Designing a minibinder against a GspI domain protein

The target is a protein containing a type II secretion system GspI C-terminal domain, from an unclassified member of the Chlamydiota. The sequence used here may be just one domain of it.

Target sequence: MFIFLLVTALTAFDAKMSDRELQKTGVSRLSLPEKKALHEWIEEHYEKKVMAQNQQKEPQLQENLNNGSLIRLTDNTLWKIAPKDTPVTQGWITQVEIKISKSEDENYPFLLTNSLTGSSVKAQKVPI

The binder is a 64-residue miniprotein with three helices.

Starting binder sequence: DDFRESFRGVSLRELRRMLRRAIRMLRRAIRDPGTHPAVVEELYRAAMLLAILVIEREREEAAQ

Backbone model:
Amino acid sequence: MFIFLLVTALTAFDAKMSDRELQKTGVSRLSLPEKKALHEWIEEHYEKKVMAQNQQKEPQLQENLNNGSLIRLTDNTLWKIAPKDTPVTQGWITQVEIKISKSEDENYPFLLTNSLTGSSVKAQKVPI
Amino acid sequence: DDFRESFRGVSLRELRRMLRRAIRMLRRAIRDPGTHPAVVEELYRAAMLLAILVIEREREEAAQ
């Protein structure tokens, strides 16, 4: 199964990404052979090996609710996402660390930042 | 670059599982014509960055 080739054959997203765009996304350290190896590896290998658990202070994304408008973190906090930002959170995957900081917005005074992608959304904390 | 530090304690097995999930979500988003372009862009970035983490971790483990 050729996951990368299948994605490129079925989608416009990879066909629209130039080598310059891939460099802009922070993947400039990968050569073309390394990218090809990734796709072959995805097809050949999934799973195995147990991880060592490290102490992590940042909560992780636990649940993405209401199509990105509500986010639950592993510290059991719940966050309502500013409507304009919900398309971004719809693409957030679980198990990613989320950094919480302040925003300038009076209605959404917190900023949640995805530690993988670097994207940020404005949020308000929902009382439990 | 900073994204690597956030995943230092995450095992290769977990990174692979996250990568598979991101790719699956990306495929769904691309196939649904109603999907907002920002969703596709976010998922694509997640998949590519996870792929970098997996490749780098495989090299590190092979060197040990």

The site centres on a helical stretch of the target containing Pro87, Gln90 and Gly91, the following loop from Trp92 through Gln95, and a second loop bearing Leu116 and Thr117, next to Ser119 on a strand. All structures and binding effects described here, however plausible, are computed predictions rather than measurements. Each round makes one mutation in the baseline, meaning the best design so far.

1. For Arg4Trp, the predicted change in binding is a decrease. Arg4 lies in the binder's first helix and makes no consistent contact with the target, yet with tryptophan there the complex cannot be modelled with confidence. No lost contact accounts for this. Replacing a flexible, charged side chain with a bulky aromatic one may disturb the helix or its surroundings. The starting design remains the baseline.

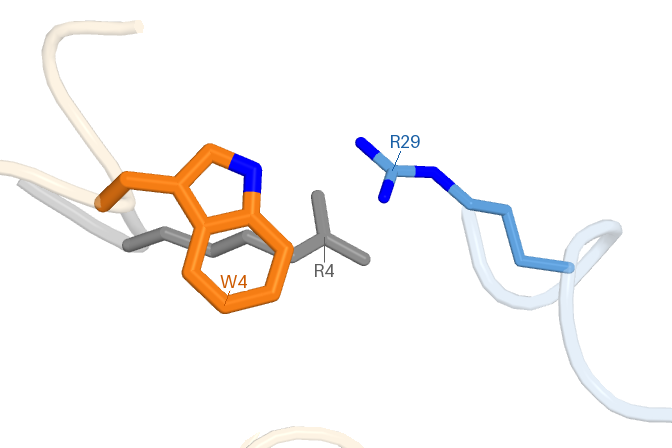
Arg4Trp is shown near target Arg29, with the old side chain in gray, the new one in orange and target residues in blue. The close-ups each come from a single predicted structure, whose polar contacts are dashed; the discussion ignores those that don't recur across predictions.

2. Carrying Arg4Pro, the binder is expected to attach less firmly. Proline, like arginine, has no lasting hold on the target, but the binder shifts. Its Phe3 leaves target Leu116, and its Glu14 loses a hydrogen bond to target Gln95. Proline lacks the backbone NH that helices use for hydrogen bonding, so it may distort the helix beside Phe3. Arg4 stays.

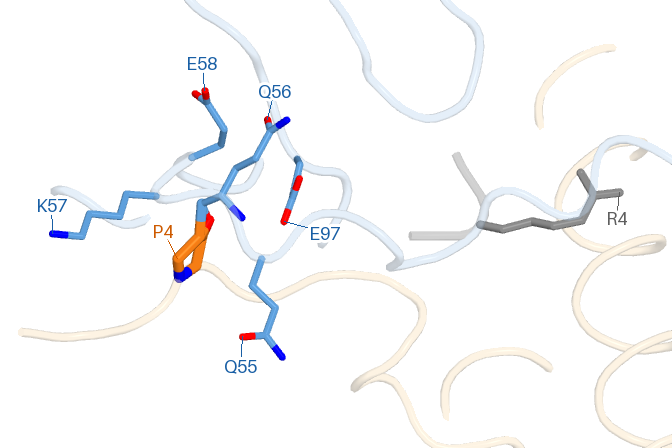
Arg4Pro is shown with target Gln55, Gln56, Lys57, Glu58 and Glu97.

3. The Met18Asp mutant looks like a large step backward in predicted binding. Met18, in the binder's second helix, rests against target Gln95, and with aspartate no reliable binding arrangement emerges. A plausible reading is that this spot suits a long, largely nonpolar side chain. Aspartate is short and charged, and costly to shield from water. Met18 is kept.

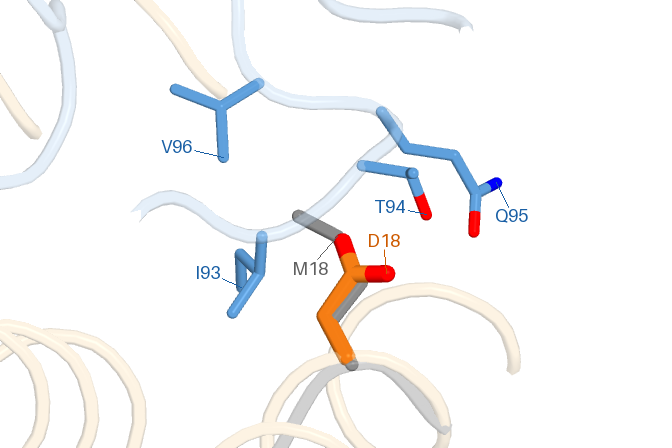
Met18Asp is shown beside target Ile93, Thr94, Gln95 and Val96.

4. Modelled engagement of the target by the Glu42Gln variant wanes sharply. From the third helix, binder Glu42 lies against target Gly91, Trp92 and Thr117 and forms hydrogen bonds with Trp92, Thr117 and Ser119. With glutamine, the binder's placement becomes uncertain. The side chains are nearly the same size, but glutamine loses the charge and replaces an accepting oxygen with a donating NH2. The site therefore seems to need a carboxylate, and Glu42 stays.

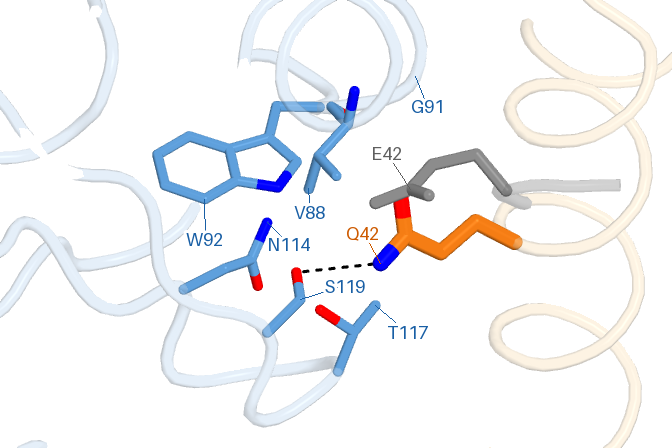
Glu42Gln is shown among target Val88, Gly91, Trp92, Asn114, Thr117 and Ser119.

5. Under Arg45Gly, predicted affinity for the target goes down steeply. Binder Arg45, about a helical turn beyond Glu42, leans on target Thr117, whereas the glycine variant yields no dependable model of the complex. Glycine removes the whole side chain and also tends to loosen helices, and this round cannot separate the two effects. The baseline keeps arginine.

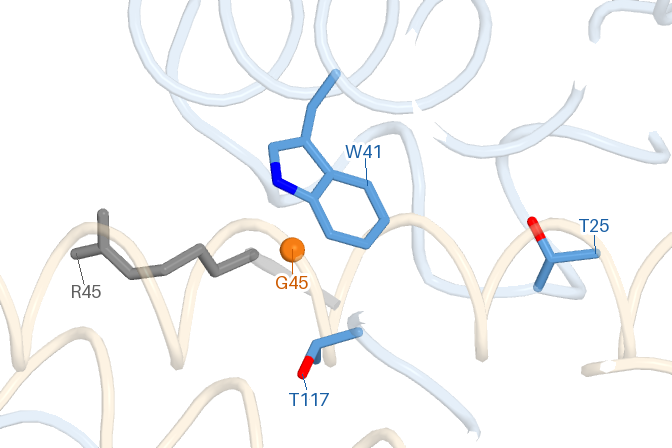
Arg45Gly is shown with target Thr25, Trp41 and Thr117.

6. For Glu56Arg, the computed effect on binding is a decrease. This position is late in the third helix, and neither side chain stays in touch with the target. Even so, the binder moves, separating its Phe3 from target Leu116 and its Met25 from target Ile93. Reversing the charge may upset interactions within an already arginine-rich binder, an indirect route to losing these nonpolar contacts. The mutation is dropped.

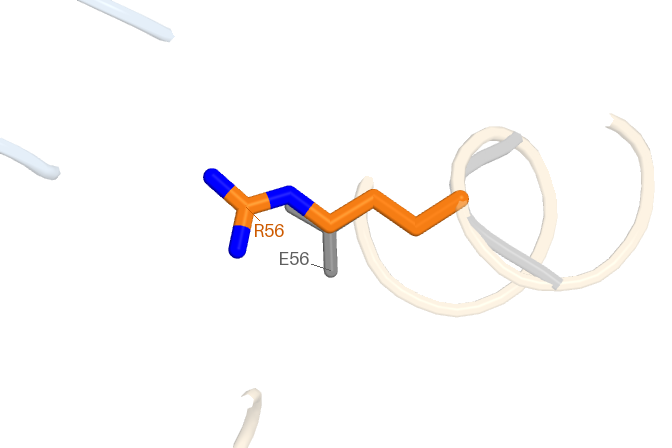
Glu56Arg is shown with no target residue close enough to be drawn.

7. Carrying Leu43Ser, the binder is predicted to hold the target less firmly. Leu43, in the third helix, sits against target Gly91, and with serine the model settles on no convincing arrangement. Glycine has no side chain, so it offers a patch of backbone that a well-fitted nonpolar group can cover. Serine is probably too small and polar to do so. Leu43 remains.

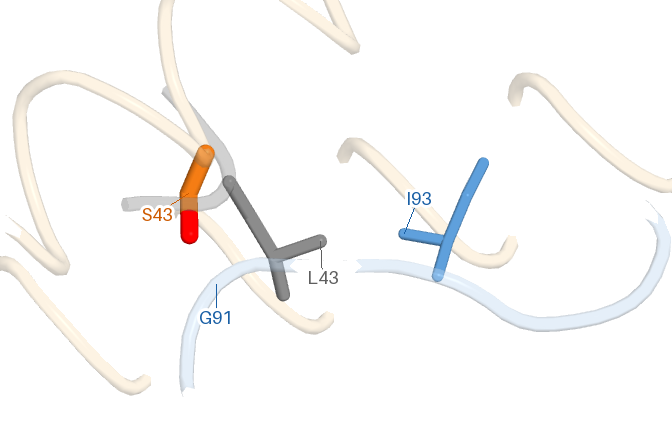
Leu43Ser is shown next to target Gly91 and Ile93.

8. The Val39Thr mutant looks like a large improvement in predicted binding. Val39, early in the binder's third helix, touches target Pro87 and Gln90. Threonine still rests against Gln90 and, as the binder repositions, forms hydrogen bonds with that residue and with the backbone of Pro87. It has almost the shape of valine, with a hydroxyl replacing one methyl. The gain likely comes from satisfying polar groups on the target without adding bulk. Val39Thr becomes the baseline and is carried forward.

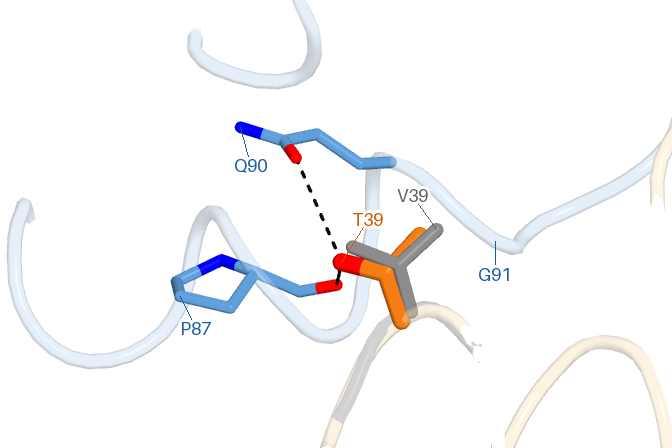
Val39Thr is shown beside target Pro87, Gln90 and Gly91.

9. Predicted engagement of the target by the Met18Gln variant weakens. Where methionine simply lay against target Gln95, glutamine forms hydrogen bonds with it and with the backbone of Thr94. However, the binder shifts, its Arg21 loses its bonds to those same two partners, and its Ala22 comes off target Ile93. Glutamine seems to compete with Arg21, so the new bonds merely replace existing ones. As with aspartate, a polar substitute fares worse, and methionine stays.

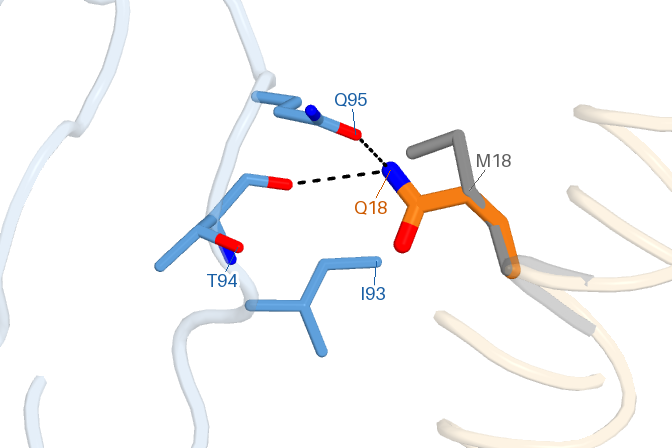
Met18Gln is shown with target Ile93, Thr94 and Gln95.

10. Under Leu43Tyr, computed affinity falls markedly. Tyrosine keeps leucine's contact with target Gly91, reaches Ile93 and forms a hydrogen bond with the backbone of Gln90. But the binder is displaced: its Arg21 lets go of target Gln95 and the Thr94 backbone, and its Ala22 parts from Ile93. The large ring may wedge the second helix away from the target loop. Taken with the serine result, this suggests a space suited to a medium-sized nonpolar residue, and leucine is retained.

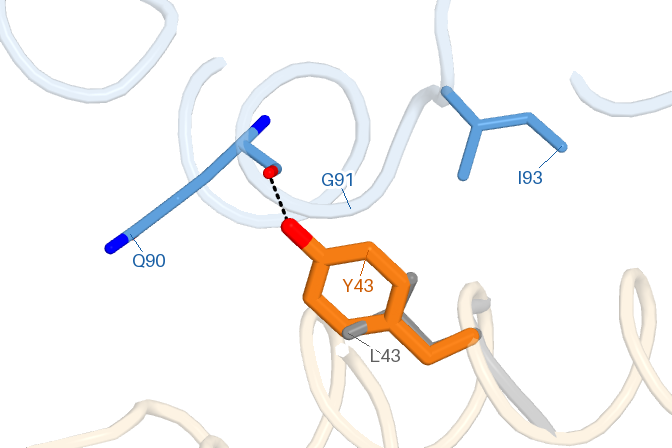
Leu43Tyr is shown against target Gln90, Gly91 and Ile93.

11. For Val40Thr, the predicted result is a decrease in binding. This is the same chemical swap as in round 8, one position along the third helix, but here neither residue makes a persistent contact with the target. The binder shifts, and the contacts do not explain the decline. The hydroxyl finds no partner on the target and may weaken the binder's own nonpolar packing. Val40 stays.

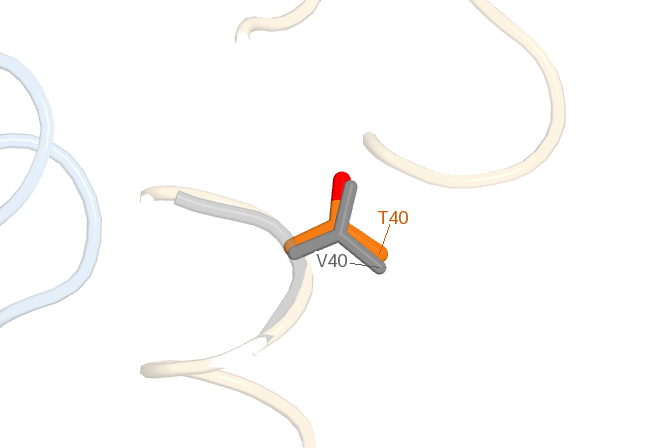
Val40Thr is shown with no target residue near enough to appear.

12. Carrying Arg45Lys, the binder is expected to attach far less firmly. Lysine preserves the positive charge and still lies against target Thr117, although the binder moves. The contacts alone do not explain so large a loss. Since glycine and lysine both fare badly, the position may depend on arginine's broad, flat guanidinium group, either to cover the target or to organize nearby binder side chains. The baseline is unchanged.

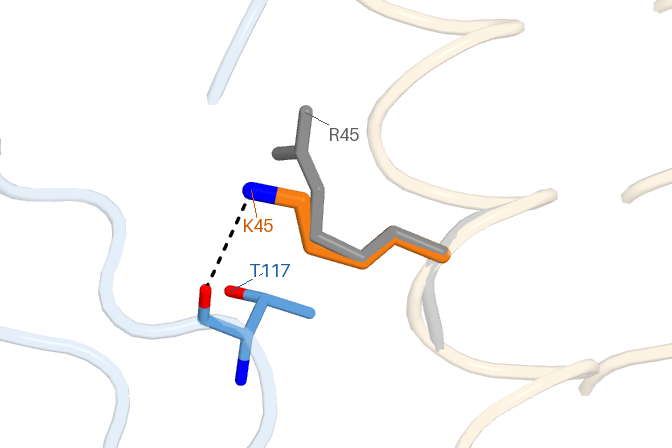
Arg45Lys is shown beside target Thr117.

13. The Ala46Leu mutant looks like a major setback for modelled binding. Ala46, in the binder's third helix, only grazes target Leu116 and Thr117. With leucine, the binder has no well-defined place on the target. A faint contact does not necessarily mean spare room: alanine may be what lets the helix approach this loop, and three more carbons probably crowd it. Ala46 is kept.

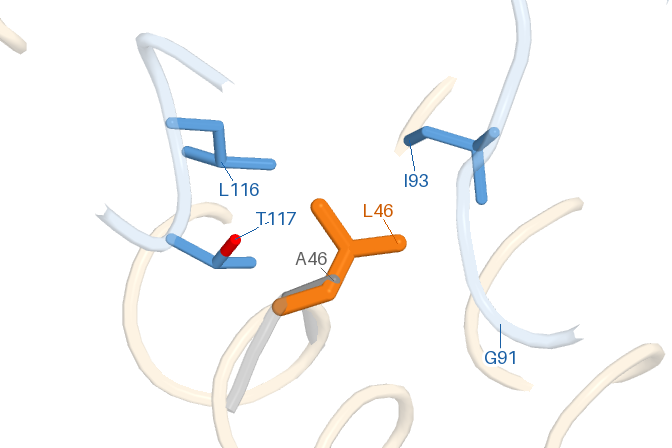
Ala46Leu is shown with target Gly91, Ile93, Leu116 and Thr117.

14. Computed engagement of the target by the Glu42Tyr variant drops sharply. The complex can no longer be predicted with assurance, so there is no trustworthy counterpart to glutamate's hydrogen bonds with target Trp92, Thr117 and Ser119. Tyrosine has a hydroxyl, but on a bulky, uncharged ring. Glutamine fares badly without that bulk, so the missing carboxylate is the simplest explanation for both results. Glu42 stays.

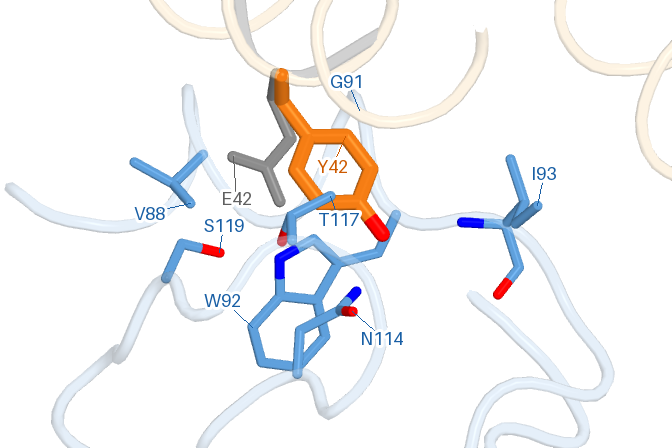
Glu42Tyr is shown among target Gly91, Trp92, Ile93, Asn114, Thr117 and Ser119.

15. Under Ala22Glu, predicted affinity goes down substantially. Ala22, in the second helix, sits against target Ile93. Glutamate keeps that contact, but the binder shifts and its Arg21 loses hydrogen bonds to target Gln95 and the Thr94 backbone. A new contact between binder Met48 and target Trp41 does not compensate. A longer, charged side chain probably suits the nonpolar Ile93 poorly and may also draw Arg21 away. Alanine remains.

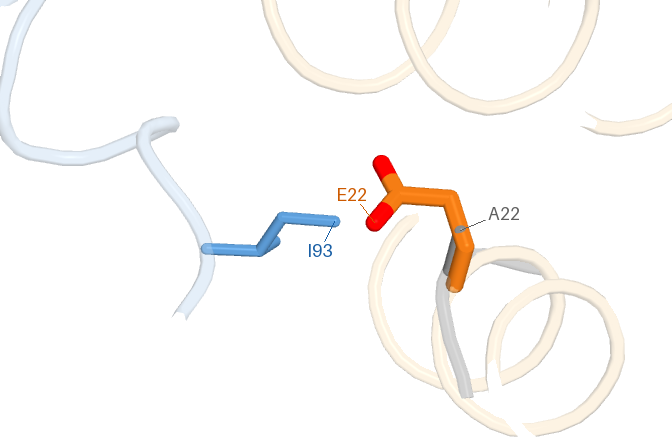
Ala22Glu is shown next to target Ile93.

16. For Ile55Arg, the predicted change in binding is an increase. Position 55 lies late in the third helix, and neither isoleucine nor arginine keeps up a contact with the target. The binder's position adjusts, but no direct interaction explains the gain. Arginine favors helices more than isoleucine does and is better suited to water, so the benefit may come through the binder's own structure. Ile55Arg joins the baseline.

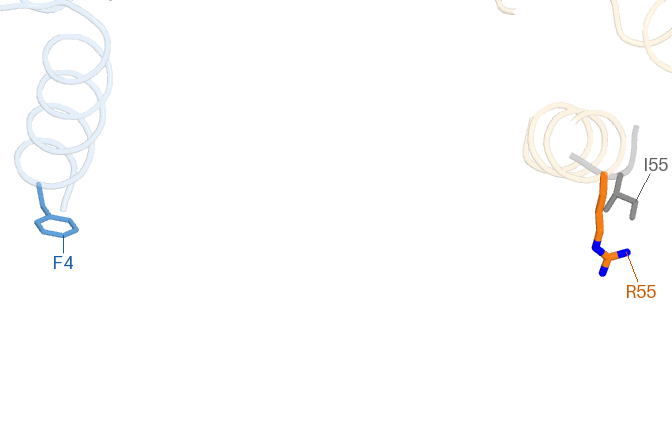
Ile55Arg is shown with target Phe4.

The best design overall is Val39Thr+Ile55Arg, which is predicted to bind far better than the start and has a confidently modelled interface. It keeps most of the original contacts, although binder Met48 no longer rests on target Val27. It also shows a salt bridge from binder Asp1 to target Lys99 and a contact between binder Ser6 and target Glu97, neither of which can be assigned to one mutation.

Final binder sequence: DDFRESFRGVSLRELRRMLRRAIRMLRRAIRDPGTHPATVEELYRAAMLLAILVREREREEAAQ

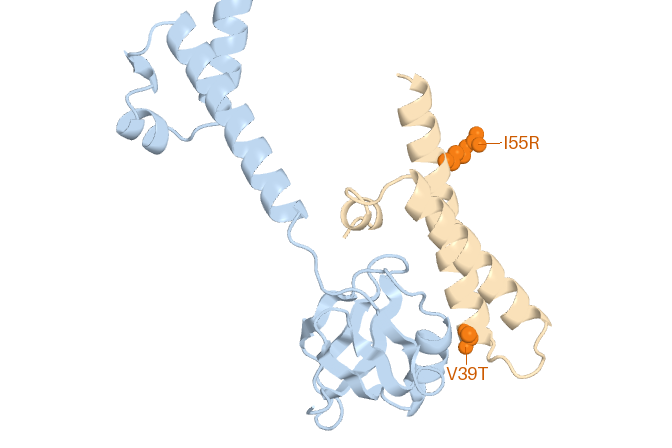
The final complex is shown with the target in pale blue, the binder in pale orange and the changed side chains, Thr39 and Arg55, as orange spheres.

Against this target, the predictions favor a close-fitting third helix with precisely placed polar groups. Binder position 42 calls for glutamate to bond with target Trp92, Thr117 and Ser119, and position 39 for a small hydroxyl-bearing residue facing Gln90 and the Pro87 backbone. Around them, the models prefer leucine at 43 over target Gly91, arginine at 45 against Thr117, and a side chain as small as alanine at 46.

On the second helix, they favor methionine at 18 and alanine at 22, leaving Arg21 free to bond with target Thr94 and Gln95. Binder Met25 covers target Ile93, Glu14 bonds with Gln95, and Phe3, Phe7, Leu49 and Leu50 gather around target Leu116, though neither these residues nor Arg21 are tested by mutation. Away from direct contact, the predictions favor Arg4, Val40, Arg55 and Glu56.

The predictions argue against extra bulk at binder positions 43 and 46, polar replacements at 18, 22 and 43, and even close chemical substitutes for Glu42 and Arg45. They also disfavor new contacts that come at the cost of Arg21's hold on the target loop.